The target was a Roadblock/LAMTOR2 domain-containing protein from Actinomycetes: MDKEAVLKELTALRADVPGVTETATASVDGMLLVADTDEARPDVLAALAATTLGLGKSTGHETGMGELREVVVRCAGGHIVVYAVGKKALMVVLGDEGLDVARLHVRSRTTVQNLADLVEP

The starting antibody Fv, with heavy (HC) and light (LC) chains each numbered sequentially, was: VH: QVQLVQSGAEVKKPGASVKVSCKGSGYTFTDQAIHWVRQAPGQRLEWIGEIFPLDSKTYYNQKFKGRVTLTVDISASTAYMELSSLRSEDTAVYYCARENFDTPTQSSLDVWGQGTLVTVSS VL: DVVMTQSPLSLPVTPGEPASISCRSSQSRLPGGGPIFVNWYLQKPGQSPQLLIYGNSYRASGVPDRFSGSGSGTDFTLKISRVEAEDVGVYYCMQQSPTSSTFGQGTKVEIK

Predicted structure:
């Protein structure tokens, strides 16, 4: 895995979307791959993001809604958004209260596709 | 092919307003942002602001805050820049440009309109 | 705001020779904490700006391979390996931020 290329994708997303504060990629097992974080503990974030994604996938399966795309957790202090990246990875995005959610939604489609190509050779 | 076509040149008096249009074609208008940039004669490029057509979210250069308004008409695939309380120093060529999010790195302004000359004179 | 400073501001060149343009940012991070990415534009006389390089080093579609970009942190460079007559014009570096974007002063490249 080209970790420099993965980091470049994460930092480009952060640079393009107002309100994105931290990002990371992890395996669906909760193992950190690459982090672009400041305050968050990246290993803890990876583990929590994997659990969140797994619950989202189970919910989508049990309700017949098909393949999970993302889980959005809205909190008083901001947002946590977890995207499925291919079959075995994820991207977690932390955003503040001012997160530009519409721009994140559109811009992240390219990021997720590019990350899938990088993390699942 | 992706194109941005702007409205024609304008001559205005100080204190007036101007509204420049920018029609996009060849792409999904709501998928990319539109930026506005101006260039006074002999000067550098200067960023005015941007708008994301999907939700009309705007960001403005603080230099222009209060005088500039960016809007879109999604059904017409057209963005607009309105600059009010015009001064002689607002004489410039005004460009729209598309921010393309479909890149392996930070997005870029990959397609530019032809420019609209706005002249402010007594 | 992030200030972008280009050098040189004027660059007379002989066709066939290399050229190098420097761009320095006033800070290493955007207001939102991301790194600085630099785009490079060429504005030929009487024309709109055209994108040459994005994301520090990626060539835009149709841009000849004699153009290359590099840099990180606060220091960024555009190189032209062999200048051709069609390369004359003003080159701008740009940092792009979600809430604010800024251009360098421009570097006028002309044939001497």
């Amino acid at each position: 895995m080209d970790k420099e290329a993965v980091l470049k994708e994460l930092t480009a997303l952060r640079a393009d979307v107002p309100g994105v504060t931290e990002t990371a990629t992890a395996s669906v097992d909760g193992m950190l791959l690459v982090a672009d974080t400041d305050e968050a503990r990246p290993d803890v974030l990876a583990a929590l993001a994997a659990t969140t994604l797994g619950l989202g996938k189970s919910t989508g399966h049990e309700t017949g809604m098909g393949e999970l795309r993302e889980v959005v957790v809205r909190c008083a202090g901001g947002h946590i958004v977890v995207y499925a990246v291919g079959k075995k990875a994820l991207m977690v995005v932390l955003g503040d209260e001012g997160l530009d959610v519409a721009r994140l939604h559109v811009r992240s489609r390219t990021t997720v596709q590019n990350l899938a190509d990088l993390v699942e050779p | 092919q992706v194109q941005l076509v702007q409205s024609g040149a304008e001559v205005k008096k100080p204190g007036a307003s101007v509204k420049v249009s920018c029609k996009g074609s060849g792409y999904t208008f709501t998928d990319q942002a539109i930026h506005w940039v101006r260039q006074a004669p002999g000067q550098r490029l200067e960023w005015i602001g941007e708008i994301f057509p999907l939700d009309s979210k705007t960001y403005y250069n603080q230099k222009f805050k209060g005088r500039v308004t960016l809007t879109v008409d999604i059904s017409a695939s057209t963005a607009y820049m309105e600059l009010s309380s015009l001064r002689s120093e607002d004489t410039a060529v005004y460009y729209c440009a598309r921010e393309n999010f479909d890149t392996p790195t930070q997005s870029s302004l990959d397609v530019w309109g032809q420019g609209t000359l706005v002249t402010v004179s007594s | 705001d992030v200030v972008m400073t280009q050098s040189p501001l004027s660059l007379p060149v002989t066709p066939g020779e290399p050229a190098s343009i420097s761009c320095r940012s006033s800070q290493s991070r955007l207001p939102g904490g991301g790194p600085i990415f630099v785009n490079w534009y060429l504005q030929k006389p009487g024309q709109s700006p055209q994108l040459l390089i994005y994301g520090n080093s990626y060539r835009a579609s149709g841009v000849p391979d004699r153009f290359s970009g590099s840099g990180s942190g606060t220091d960024f460079t555009l190189k032209i390996s062999r200048v051709e007559a069609e390369d004359v014009g003003v080159y701008y570096c740009m940092q792009q931020s979600p809430t604010s974007s800024t251009f360098g002063q421009g570097t006028k490249v002309e044939i001497k």

All structures and binding effects here were computed, not measured.

Step 1 changed D to L at HC position 55, P to V at LC position 35 and P to Y at LC position 98. The originals touched target A102, T11 and A15 through P18, respectively. With these mutations, the binder was expected to bind far less tightly. No reliable pose emerged; tyrosine may have been too bulky for the proline's niche.

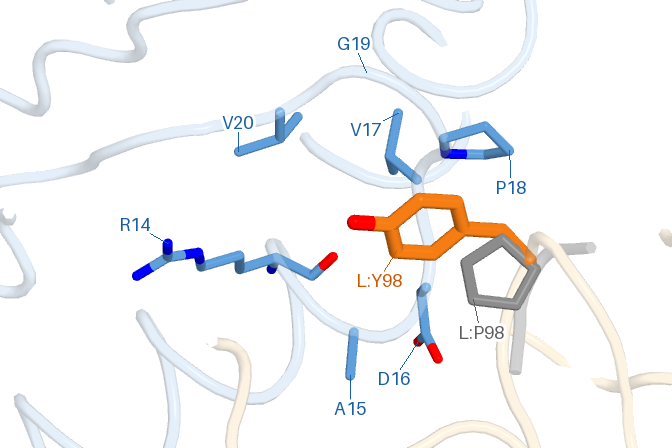
LC P to Y at position 98, overlaid on the earlier pose near target A15 through P18, with the old side chain gray, the new orange and the target blue. In every panel, a dashed line is a polar contact in that particular model; a bond that most other predictions lack is treated as absent in the text.

Step 2 combined HC A to T at position 33, F to L at 101 and Q to F at 106 with LC P to K at 35. HC F101 had rested against target R103, V106 and R107; the others grazed R103 or touched A15 or T11. The variant fell far short of the current lead in the predictions. Its placement was uncertain, leaving the cause open.

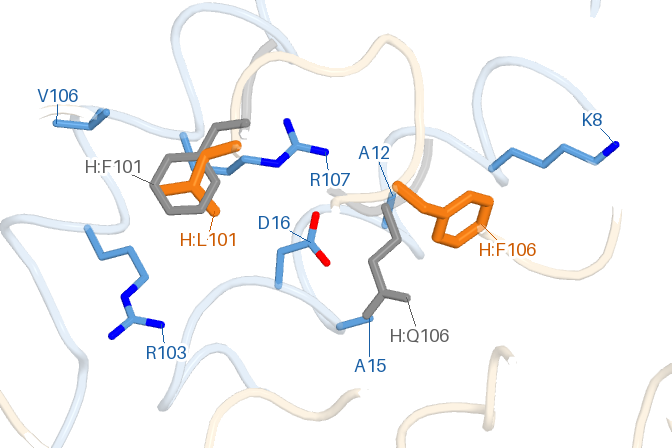
HC F to L at position 101 and Q to F at 106, with target A15, R103, V106 and R107.

Step 3 made HC F to Y at position 52 and Q to K at 106, plus LC F to E at 37. HC F52 had contacted target A102, R103 and V106, HC Q106 met A15, and LC F37 covered K8, T11, A12 and A15. Predicted binding dropped steeply, with no dependable pose. A charge on that largely nonpolar helix face may have been costly.

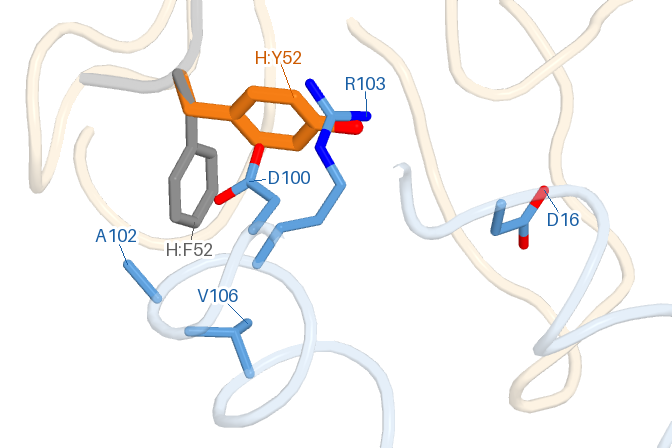
HC F to Y at position 52, overlaid on the earlier pose near target A102, R103 and V106.

Step 4 changed HC P to K at position 104, and LC G to K at 33, G to T at 34 and Y to F at 58. The proline had grazed target E9 and N114, the glycines brushed R14, and the tyrosine leaned on K8. Modelled engagement was enhanced, and this became the current lead. LC T34 now met target A15, and HC F101 gained a backbone hydrogen bond to T110, although LC F58 lost hold of K8. Threonine may have added useful surface, but no mutation was tested alone.

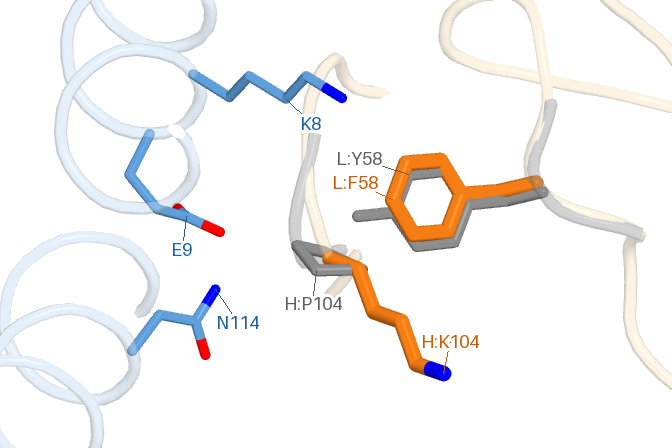
HC P to K at position 104 and LC Y to F at 58, with target K8, E9 and N114.

Step 5 tried F to I at HC position 101, which lay against target R103, V106 and R107, and P to A at LC position 35, which touched T11. Much weaker binding was expected. The isoleucine lost target R103 and the T110 bond, the alanine lost T11, and HC T103 lost a backbone bond to N114. The smaller side chains probably left the interface underfilled.

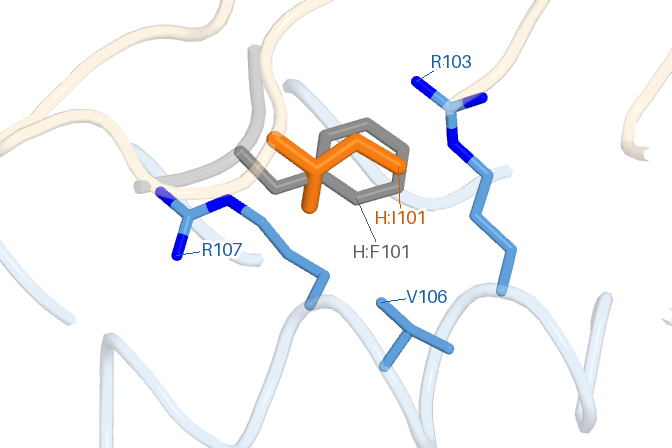
HC F to I at position 101, with target R103, V106 and R107.

Step 6 made T to K at HC position 105, which had a backbone hydrogen bond to target R107, and T to S at LC position 34, beside A15. The binder was predicted to underperform the current lead badly. Serine kept its contact and lysine reached target E9, A12, T110, T111 and N114, but HC F101 came off R103, V106 and T110. The new contacts apparently could not repay that displacement.

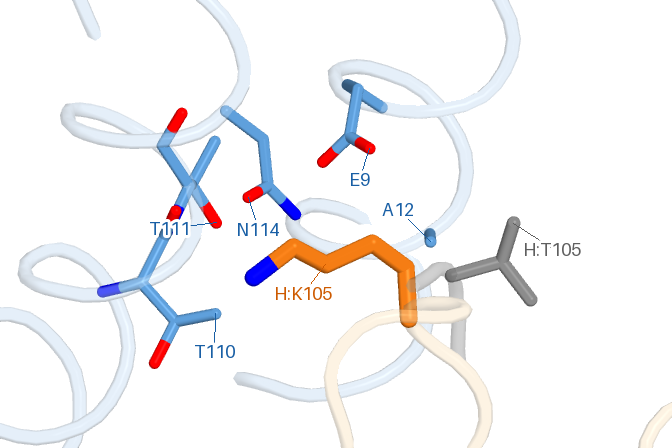
HC T to K at position 105, with target E9, A12, T110, T111 and N114.

Step 7 changed HC F to D at position 52 and T to W at 103, plus LC T to D at 34. These had engaged the target's R103 patch, N114 and A15, respectively. Computed binding fell sharply, and the pose was unresolved. Aspartates plausibly suited those packing sites poorly.

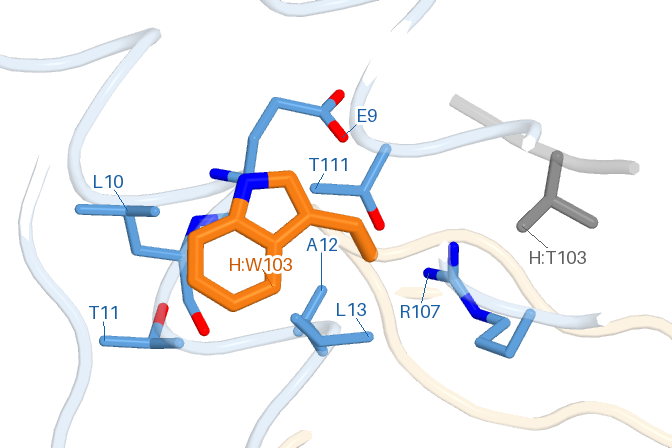
HC T to W at position 103, overlaid on the earlier pose near target E9, R107 and T111.

Step 8 paired HC F to L at position 52 with LC T to Q at 34 and P to R at 98. These had touched the target's R103 patch, A15, and D16 and P18, respectively. Engagement was predicted to be severely impaired. Leucine kept its neighbours and glutamine moved to target R14, but arginine sat near R103, suggesting charge repulsion. LC F37 also lost target T11 and A12.

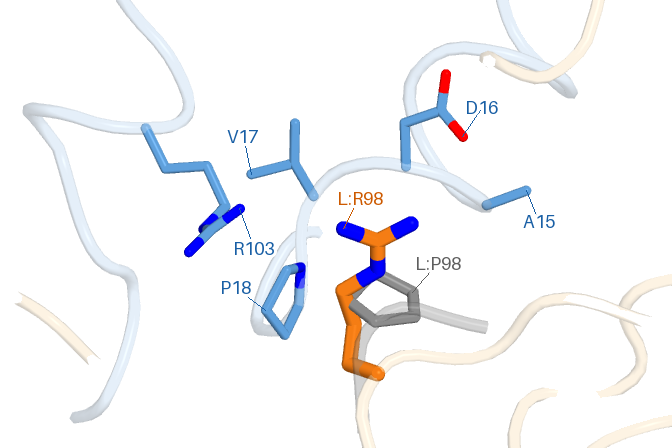
LC P to R at position 98, with target D16, P18 and R103.

Step 9 made HC D to L at position 102, with LC K to Y at 33 and T to Y at 34. The aspartate had grazed target T110, the lysine brushed R14 and D38, and the threonine met A15. The binder was expected to hold far less tightly and could not be placed reliably. Two adjacent tyrosines may have crowded the loop.

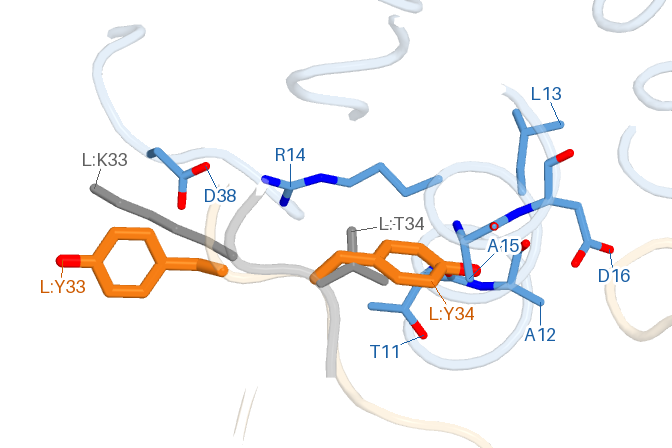
LC K to Y at position 33 and T to Y at 34, overlaid on the earlier pose near target R14, A15 and D38.

Step 10 changed HC F to L at position 52, K to L at 57 and S to T at 107, plus LC T to P at 34. The serine had hydrogen-bonded to target D16 through both backbone and side chain; the others lay by the R103 patch, D100 and A15. In the predictions, the variant trailed the current lead by far. Without a trustworthy pose, disturbed bonding to target D16 was only one possible cause.

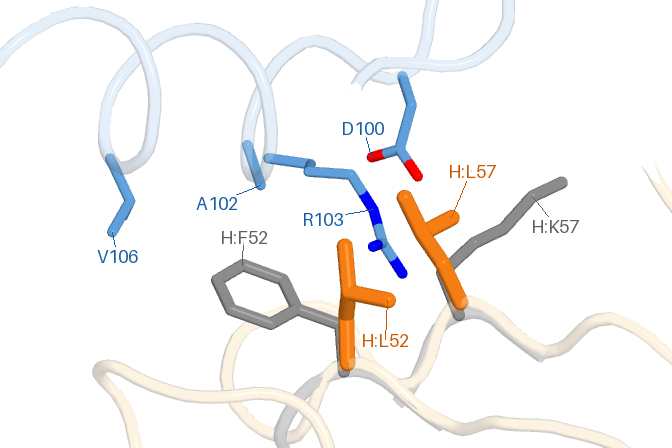
HC F to L at position 52 and K to L at 57, overlaid on the earlier pose near target D100, A102, R103 and V106.

Step 11 made HC D to R at position 102, which grazed target T110, and Q to K at 106, by then only brushing A12, D16 and R107. Predicted binding rose, and both mutations joined the current lead. HC K106 lay against target A15 and formed a salt bridge with D16, while LC K33 bridged to D38. HC R102 still only grazed its neighbour, so the lysine's pairing with an acidic residue seemed the likelier contributor. The same lysine had appeared in step 3, where its companions may have masked any benefit.

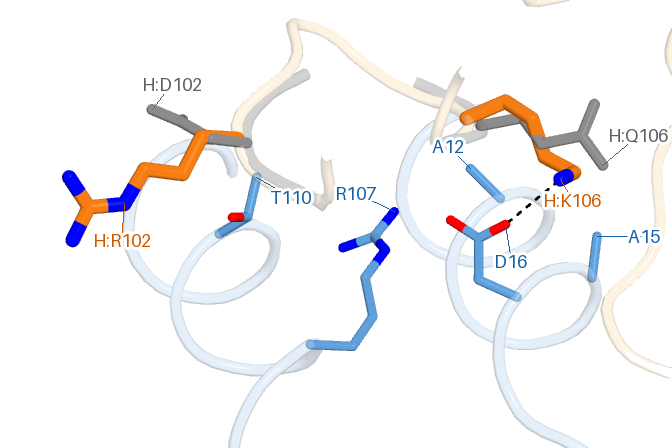
HC Q to K at position 106 and D to R at 102, with target A15, D16 and T110.

Step 12 changed HC D to M at position 55, with LC K to T at 33 and T to Y at 34. These had contacted target A102, D38, and R14 and A15, respectively. Modelled engagement suffered greatly, with no convincing pose. Tyrosine may again have been too large at LC position 34.

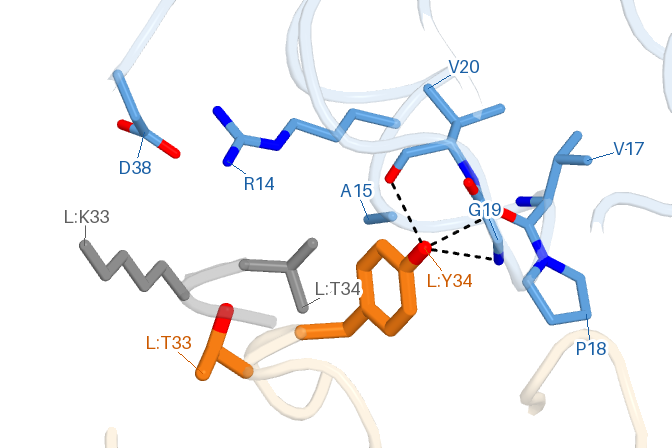
LC T to Y at position 34 and K to T at 33, with target R14, A15 and D38.

Step 13 made HC K to S at position 106 and S to V at 107, both partners of target D16, plus LC T to Q at 34, beside R14 and A15. Far looser binding was expected. The pose was uncertain, but removing two side chains that bonded to target D16 was a plausible cause.

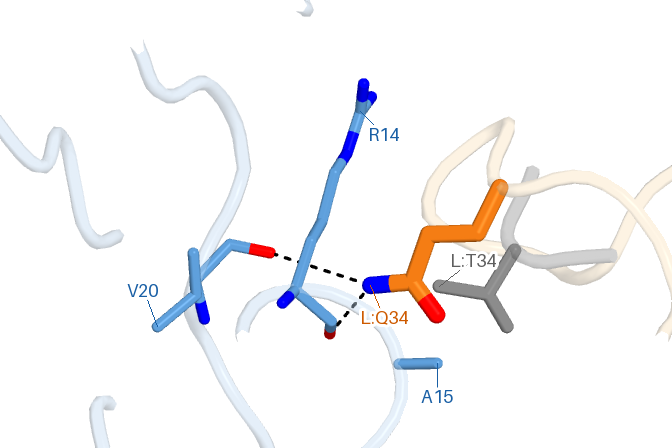
LC T to Q at position 34, with target R14, A15 and V20.

Step 14 combined HC D to M at position 31 and F to V at 52 with LC K to Y at 33 and P to R at 98. The aspartate and lysine had formed salt bridges with target R109 and D38, while the other two both touched R103. The binder was predicted to fare far worse than the current lead. No clear pose emerged, though lost charge pairs and packing could both have mattered.

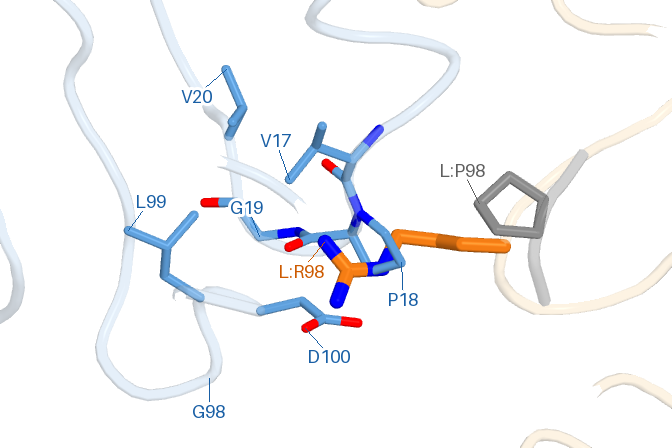
LC P to R at position 98, overlaid on the earlier pose near target P18 and D100.

Step 15 restored three starting residues: HC R to D at position 102, and LC K to G at 33 and F to Y at 58. The arginine had grazed target T110, the lysine bridged to D38, and the phenylalanine had no lasting contact. Computed binding rose, making this the current lead. HC D102 hydrogen-bonded to target T110, perhaps fitting better than the long arginine, and LC Y58 brushed K8. The lost bridge to target D38 was apparently dispensable.

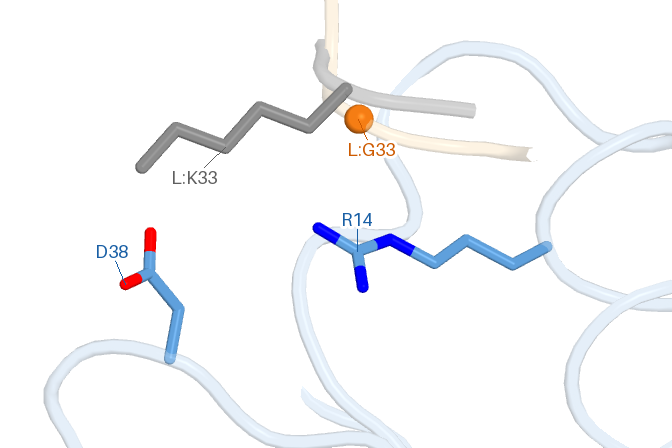
LC K to G at position 33, with target R14 and D38.

Step 16 tried F to R at HC position 52, on the target's R103 patch, and T to N at LC position 99, against P18. Engagement was predicted to be heavily impaired, and the binder had no dependable placement. The new arginine may have repelled target R103.

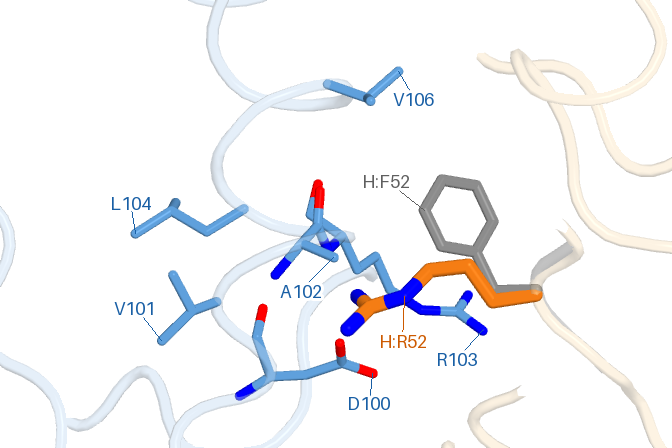
HC F to R at position 52, overlaid on the earlier pose near target A102, R103 and V106.

Step 17 changed HC F to Y at position 52, with LC Y to K at 58 and S to R at 97. The phenylalanine had covered that same patch, the tyrosine grazed target K8, and the serine had no consistent partner. The binder was expected to bind much less tightly. With the pose unresolved, contacts could not explain why.

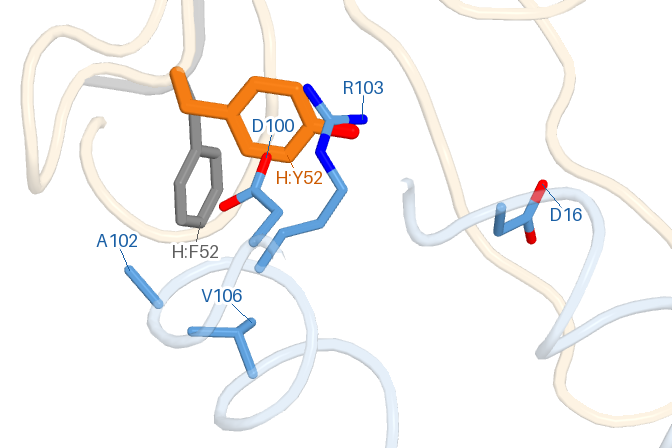
HC F to Y at position 52, overlaid on the earlier pose near target A102, R103 and V106.

The best design came from step 15 and was predicted to bind far better than the start: VH: QVQLVQSGAEVKKPGASVKVSCKGSGYTFTDQAIHWVRQAPGQRLEWIGEIFPLDSKTYYNQKFKGRVTLTVDISASTAYMELSSLRSEDTAVYYCARENFDTKTKSSLDVWGQGTLVTVSS VL: DVVMTQSPLSLPVTPGEPASISCRSSQSRLPGGTPIFVNWYLQKPGQSPQLLIYGNSYRASGVPDRFSGSGSGTDFTLKISRVEAEDVGVYYCMQQSPTSSTFGQGTKVEIK

It retained three mutations: HC P to K at position 104, HC Q to K at position 106 and LC G to T at position 34.

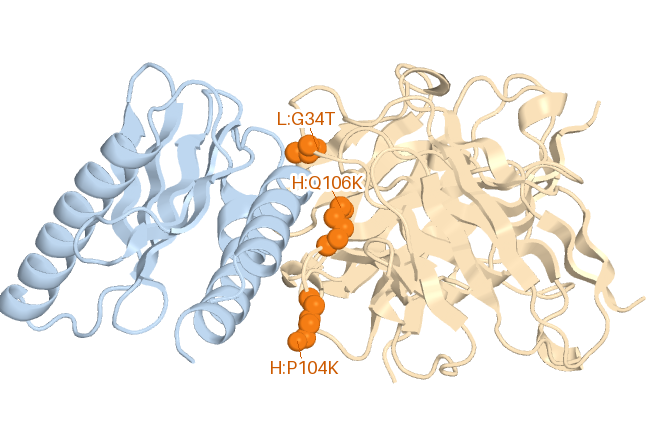
The final complex, with the target pale blue, the binder pale orange and side chains that differ from the start as orange spheres.

Overall, the predictions favored a binder that gripped two helical surfaces of the target. Around target R103 and V106, that meant phenylalanines at HC positions 52 and 101, with acidic HC E50 and E99 pairing with the arginine. At target D16, it meant a positive charge at HC position 106 and a small hydrogen-bonding serine at 107. Compact LC T34, P35 and P98 and aromatic LC F37 covered the target from T11 to P18, while HC D102 bonded to T110.

The predictions disfavored shrinking or charging the phenylalanines, placing arginine near target R103, putting bulky residues at LC positions 34 and 98, and gaining contacts at the expense of HC F101. Because every step bundled mutations, these preferences were inferred from combinations rather than established one residue at a time.